# Tuning a minibinder against a bacterial solute-binding protein

The target was a bacterial extracellular solute-binding protein. Its site, spread over helices and loops, combined a tyrosine-rich patch with many charged side chains and some accessible backbone.

Target sequence: MSRLISTLTTLAAVLLVSSQPLLATDSKPRELRIITDRTEQTLQPYFDAFEKKYNLKVKAVFMDEGLVSRLETRPTEADLIITQDAELLSIAKQKKLLRPFNSKAIINEIPAEFRDPDNYFYVDAYRARVIFYSKDRVKPDELSTYEDLASPKWKNRICIRSGMHEYNLALFGQFQAAYGPEKSRRIIKGIQANMAREPKGNDREQAKAISEGKCDIALMNTYYHPIMAATPDQQPWSEATRVFFPDQRSKGTFIMRSGVALTRATDNDAAARQFLDFMASTEGQTRMVNKTYQYPVNKTVSWHPLTSKLGEGQKEVRNGVFKMDFVPLDAIVGKREEVIRYLNEIRFDKKP

Starting minibinder, 87 residues: MKYKLKVREPTKEEAEAAKEYLKKQNLEEISKSSGAKVVEVEDKTLVVFKDEFGDLLVYFAKRDENGKLNIYYEEVDSELYKALKKL

Computed backbone of the complex, before any changes:
């Protein structure tokens, strides 16, 4: 009788002892440290959701430029790099600044065309730089390819922001990589020749100019159409325009890819891999779609309803689905510098 | 550089007018992440924010006939845009 009571007391003590290791696990890993050229507005709600779900802290450095150089000179500063320009991750891989993620979850959910073939990084979101056109003055049958923007039929009808802006450098860099320098320069020079006005303002203001009859078409990022629709003062600019996806009868429309990677020097591998899996997950991708109107890469995530309306009136586009040209990221590397030299040579931002 | 920019902190009135305007535009999250920058140039008072992609939203502040400070959309040329982006 007393020995059975002693045995039950021992079992109760063992149960109490086994619960104590969970309290000891309140000793957390270090903060998850991130460097990024994406904005706090875009990423902080995302970090907050991750922190709550995994009971971890995120500390991020938000930068305008120089992301790879910072990682190179301060290799132990961060566990993750997040960039709006995934070709920077190709550079970081070439400089041996990254390590492979090796995640079954990412491989299962993210298509191979959105992953580095050696698993050093993956694309988390994408957008396209496309033709916005006047509903009233342009029919979609008048539009076709990026090259066609150089046609004299567009004389004095194109609005575009500064050629030196990163959005145009990204697109023109893909012209350089995909078409070679001669054809790329012809297209860029032809766009300059067709300007309705000297480049001014941001992307949204090109749609404003279309709404005011100053030009008939513009080059703009896809997500600005739903953003303008959601912004009361800009709603008339959205209502005056439609989106056309170039090159649907050839290689497809160029896409601009955002990406994420583990740093080579991270000593916080487990938390960094949890974040990579979270960003690739249905939840993470849905948050990205709802926050940014960018396209998701996860197979399980639907487009935003407003994004699915893009390309209305274009024969080749149904429910916003368009053919994409996956220009290799390593082919795009260094092309912006070549484009910058040419834009300076022709003084692109000056109306001839 | 064609433009001379004078960067300063917003007045209390300017900050409130900017916050109220951004709220009406469904852009309140922009004001939470960074305060307005006020830039004086060519007798205009510009109010400058970065959007969720780091692109600029440029406005100007002007009093109406009743003395109320209002925020208006301002389209700027490429030279002024480049100067503002460096801030």

All structures and outcomes here were computed by a model, and none was measured experimentally. Each mutant was compared with the baseline, the best design up to that point. All changes were in the binder, and target residues are labelled as such.

## 1. E29D+S78A

This mutant was predicted to bind better and became the baseline. In helix 2, the shorter D29 kept the salt bridge to target K291. In helix 3, A78 gave up serine's hydrogen bond to the backbone of target P199 and only grazed the surface. These contacts did not explain the gain, and neither change could be credited alone.

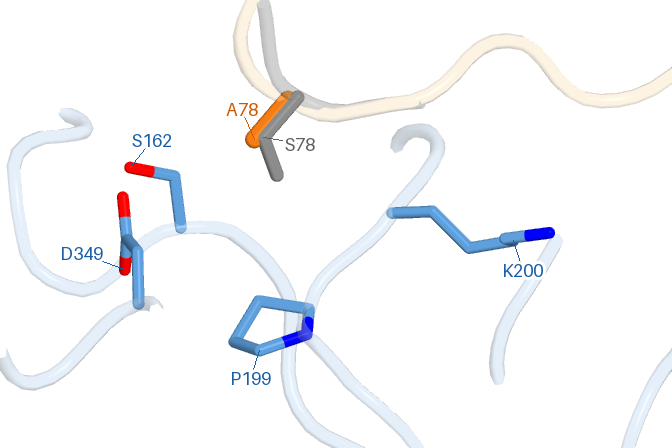
S78A beside target S162, P199, K200 and D349, with the old side chain gray, the new one orange and target residues blue. In every panel, a dashed line is a polar contact in that particular model; only those that persist from model to model count as bonds in the text.

## 2. L57Q+Y81T

The pair was predicted to be very damaging. L57 in strand 4 had rested against target R204, which glutamine hardly reached. Y81 in helix 3 had hydrogen-bonded to target R161, and threonine, probably too short to span the gap, lost that bond.

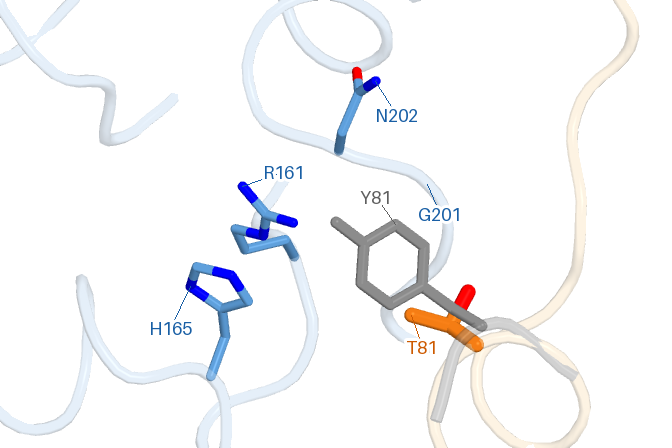
Y81T with target R161, H165, G201 and N202.

## 3. E52I+A78E

By the model, this mutant was less likely to bind. Loop residue 52 kept its backbone hydrogen bonds to target T39 and T42, but isoleucine could not replace the salt bridge to target R204. E78 bonded to the backbone of target G201, while binder V76 lost its own bond there. Added packing against target K200, K291 and T292 apparently did not compensate.

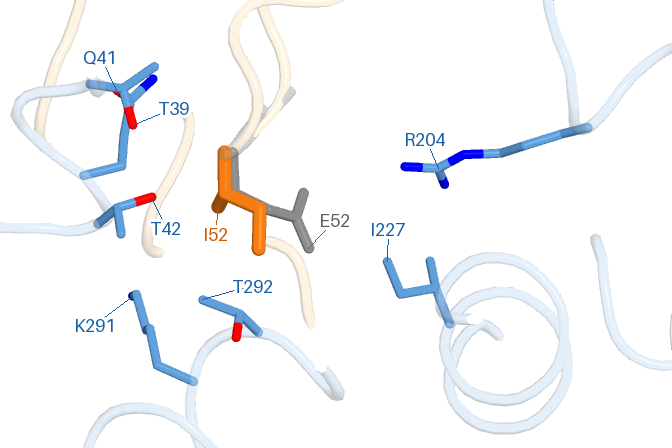
E52I among target T39, Q41, T42, R204, K291 and T292.

## 4. K50N+A78D

Predicted binding was far worse. K50 in strand 3 had made a salt bridge to target D64 and a backbone hydrogen bond to target Q41, whereas asparagine held no lasting contact. D78 also put a negative charge near target D349, a likely repulsion, even though binder K82 gained a salt bridge to that residue.

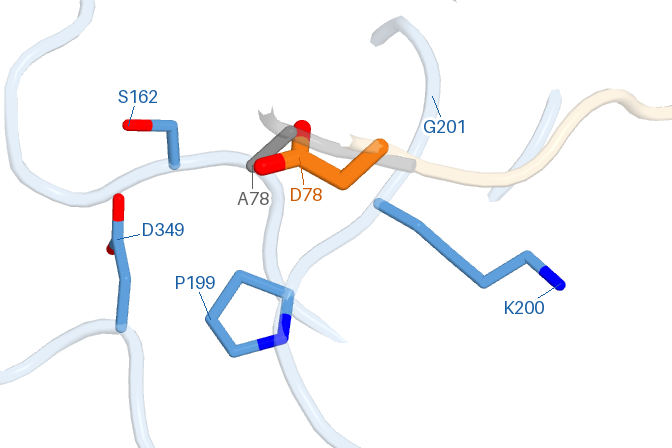
A78D near target S162, P199, K200 and D349.

## 5. F53I+E75D

These two loop changes were predicted to be damaging. F53 had lain against target Y223, Y224, I227 and T292. Isoleucine picked up target T39 and T42 but lost Y224 and I227, suggesting that a branched chain fitted this patch less well than a ring. D75 kept the salt bridge to target R197 but stopped packing against target E205. Binder K50 also lost its salt bridge.

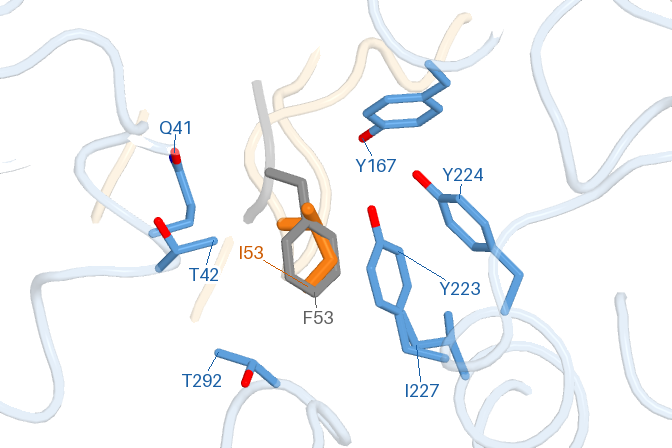
F53I with target T42, Y167, Y223, Y224, I227 and T292.

## 6. K24L+N26G

The model made this mutant much less likely to bind. K24 in helix 1 had only brushed target P232, so leucine removed little direct contact. In the following loop, glycine lost the hydrogen bond from N26 to the backbone of target A230, and may also have loosened the link between the helices.

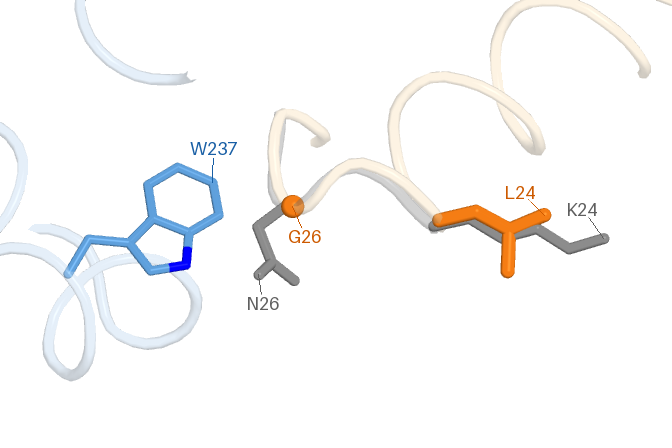
N26G and K24L with target W237, the old binder overlaid on the new pose.

## 7. K24Q+D77I

This combination was predicted to bind far worse. Neither K24 nor loop residue D77 had more than a glancing contact, yet the binder shifted. Y21 and Q25 let go of target D233, while Q25 found target K208 and N26 moved to target Q234 and W237. The contacts at the changed positions did not explain the move.

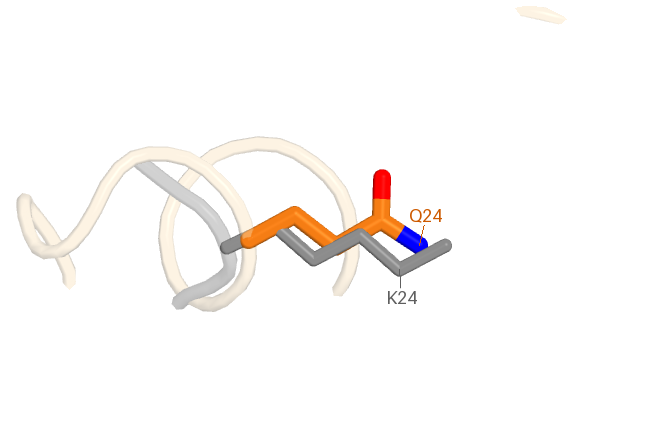
K24Q, with the old binder overlaid on the new pose and no target residue near enough to draw.

## 8. L56Y+E75R

The changes were predicted to be severely damaging, and the model could not place the binder reliably. E75 had paired with target R197 and lain against target K200, so arginine plausibly brought repulsion. L56 in strand 4 had bonded to target N202 through its backbone, and the effect of a bulkier side chain there remained unclear.

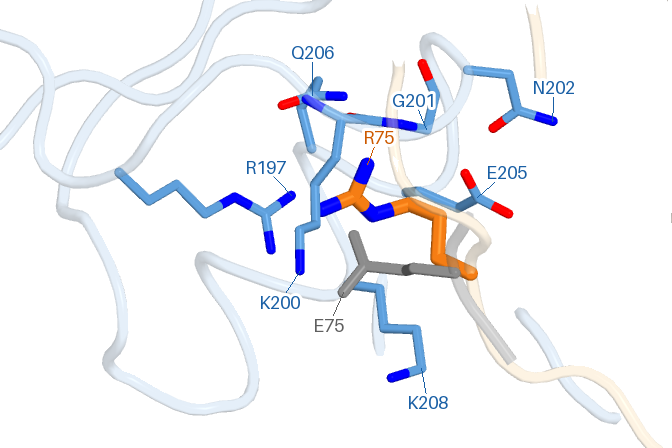
E75R overlaid on the earlier design's pose, near target R197, K200, E205 and K208.

## 9. E75D+V76L

Binding was much less likely, by the model. L76 preserved the loop's backbone bond to target G201. D75, however, traded target R197 for K208 and sat near the like charges of target E205 and E212. The same aspartate had kept its original partner in mutant 5, so its shorter reach was probably not the whole explanation.

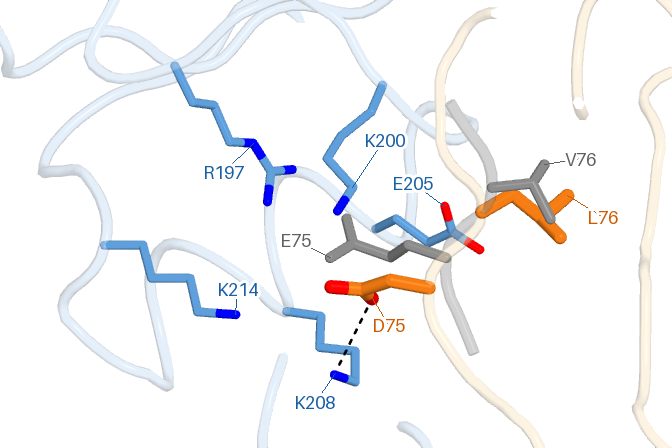
E75D and V76L with target R197, K200, E205, K208 and K214.

## 10. D77Y+Y81L

This mutant was predicted to bind far worse, with no dependable pose from which to read new contacts. Leucine lacked the hydroxyl that suited Y81 to bonding with target R161. That echoed mutant 2, although a second change could have contributed both times.

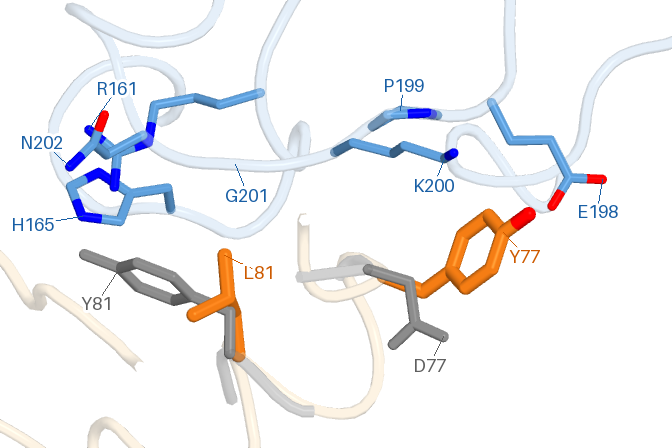
Y81L and D77Y with target R161, H165, K200 and G201.

## 11. D29E+Y73P

The prediction was strongly damaging. Restoring E29 kept the salt bridge to target K291. Y73 in strand 5 had packed against target E205 and W237, and proline lost both contacts. Having no backbone NH, proline may also have disturbed the strand, making it the likelier culprit.

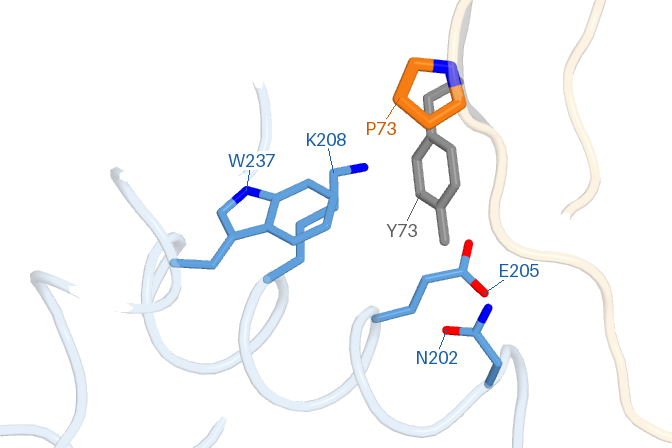
Y73P facing target N202, E205, K208 and W237.

## 12. L56R+A78L

Modelled binding became far worse. R56 formed a salt bridge to target D64 in place of the backbone bond to target N202, and L78 leaned on target M164. These contacts came in a shifted pose that separated binder Y21 and Q25 from target D233. The larger side chains may not have fitted the original arrangement.

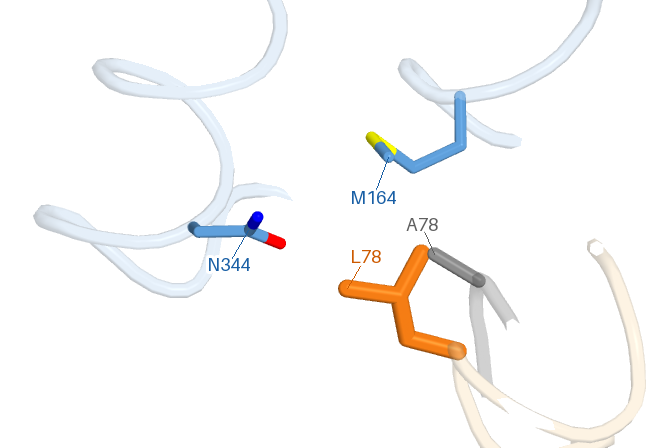
A78L with target M164 and N344, the old binder overlaid on the new pose.

## 13. F53T+L56T

The double threonine mutant was much less likely to bind, by the model. T56 retained the backbone bond to target N202. T53 still touched target Y223 and Y224, even hydrogen-bonding to the latter, but lost target I227 and T292. Binder K50 lost its salt bridge too, as in mutant 5, hinting that a ring at 53 helped position the neighbouring residues.

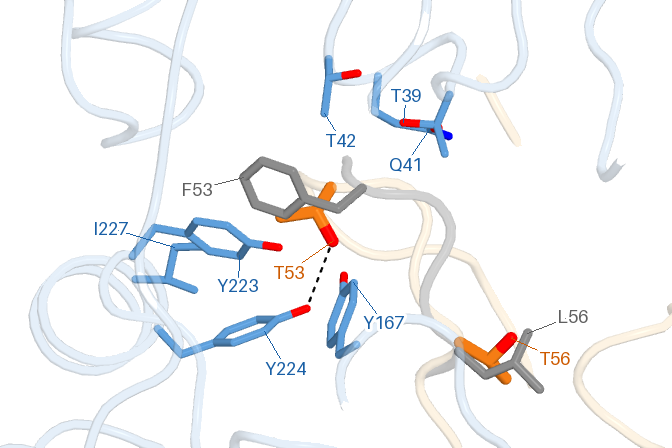
F53T and L56T with target T39, Y167, Y223, Y224 and I227.

## 14. E52Q+A78S

These modest-looking changes were predicted to be highly damaging, and the binder's placement became uncertain. Glutamine removed the charge that had paired E52 with target R204. Serine had been compatible with the starting pose, so the lost charge seemed the more probable cause, though it was not isolated.

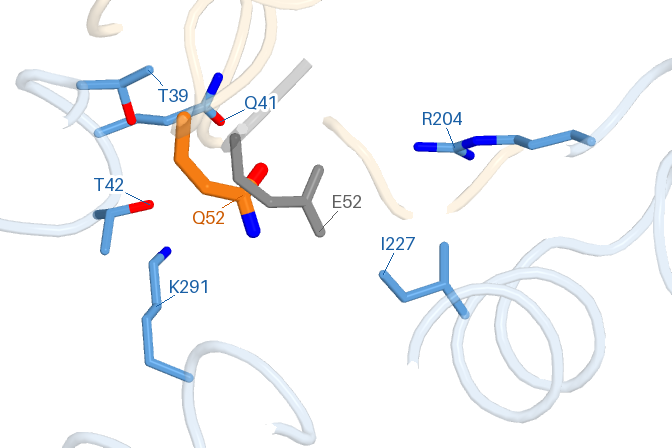
E52Q overlaid on the earlier design's pose, near target T39, Q41, T42 and R204.

## 15. F53H+I71L

The pair was predicted to be advantageous, and this mutant became the baseline. H53 packed against target Y223, T292 and Q294 and hydrogen-bonded to the backbone of T292, while its own backbone bonded to target Y167. Binder Q25 and D55 gained hydrogen bonds to target D233 and D203, respectively. Histidine plausibly suited this partly polar patch by combining a flat ring with hydrogen bonding. Position 71 in strand 5 had no persistent contact before or after, but could have acted through the fold.

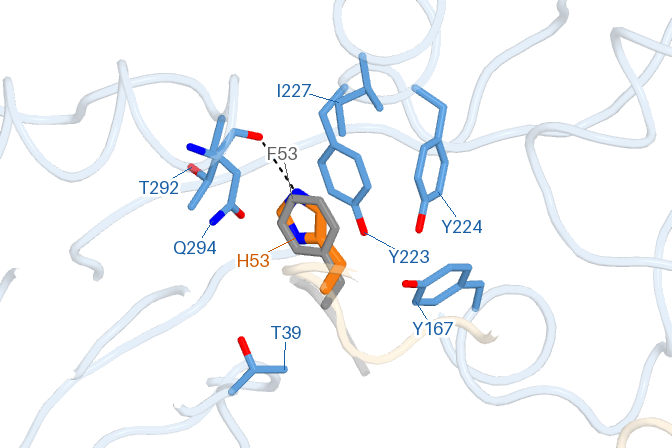
F53H among target Y167, Y223, Y224, T292 and Q294.

## 16. L27M+Y73I

Against the new baseline, this mutant was predicted to bind far worse. M27 in helix 2 lost leucine's packing against target T231. Y73 had contacted target E205, Q234 and W237, with a hydrogen bond to Q234, whereas isoleucine merely skimmed E205. The binder shifted, perhaps for want of these supports, and L57 came away from target R204.

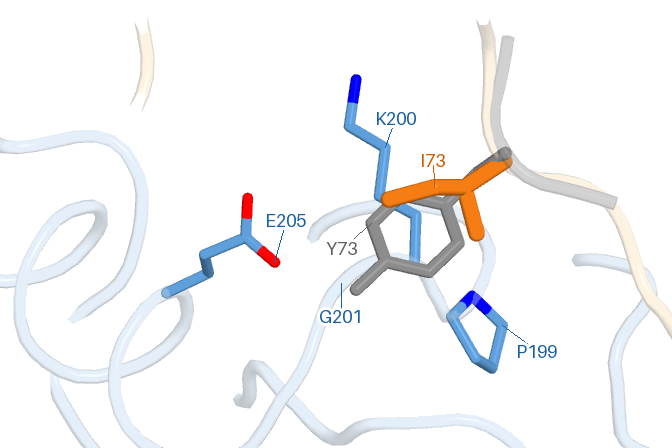
Y73I with target P199, K200, G201 and E205, the old binder overlaid on the new pose.

## What the predictions favored

The best design overall was mutant 15, carrying E29D+F53H+I71L+S78A relative to the start.

Final sequence: MKYKLKVREPTKEEAEAAKEYLKKQNLEDISKSSGAKVVEVEDKTLVVFKDEHGDLLVYFAKRDENGKLNLYYEEVDAELYKALKKL

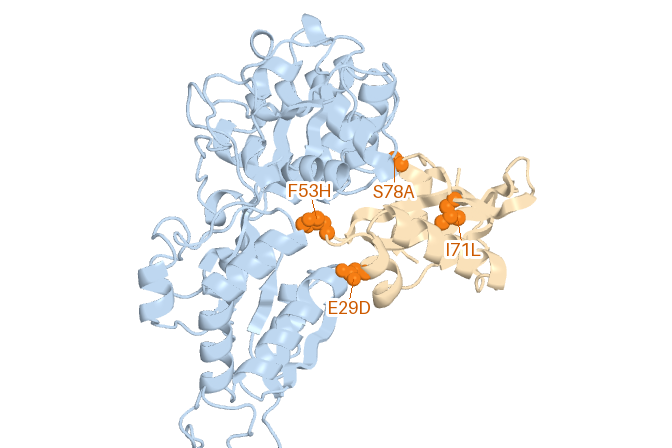
The final complex, with the target pale blue, the binder pale orange and side chains that differ from the start as orange spheres.

Because changes came in pairs, preferences at single positions remained inferences. Binder residues 50 to 57 formed the heart of the modelled interface. The predictions favored a ring at 53, with histidine in the best design, flanked by complementary charges: K50 for target D64, D51 for target R204 and D55 for target R161. They also favored leucines at 56 and 57 and glutamate at 52, although its salt bridge was absent from the final model.

Further along, they favored tyrosines at 73 and 81 for packing and hydrogen bonding, glutamate at 75 for target R197, the V76 backbone against target G201, and a small alanine at 78. At the helical end, Y21 and Q25 held target D233, N26 and L27 met target A230 and T231, and an acid at 29 paired with target K291.

The predictions argued against replacing interface rings with non-aromatic residues, removing or reversing paired charges, putting bulk or an acid at 78, and introducing glycine at 26 or proline at 73. They consistently preferred the established pose to new contacts gained by shifting the binder.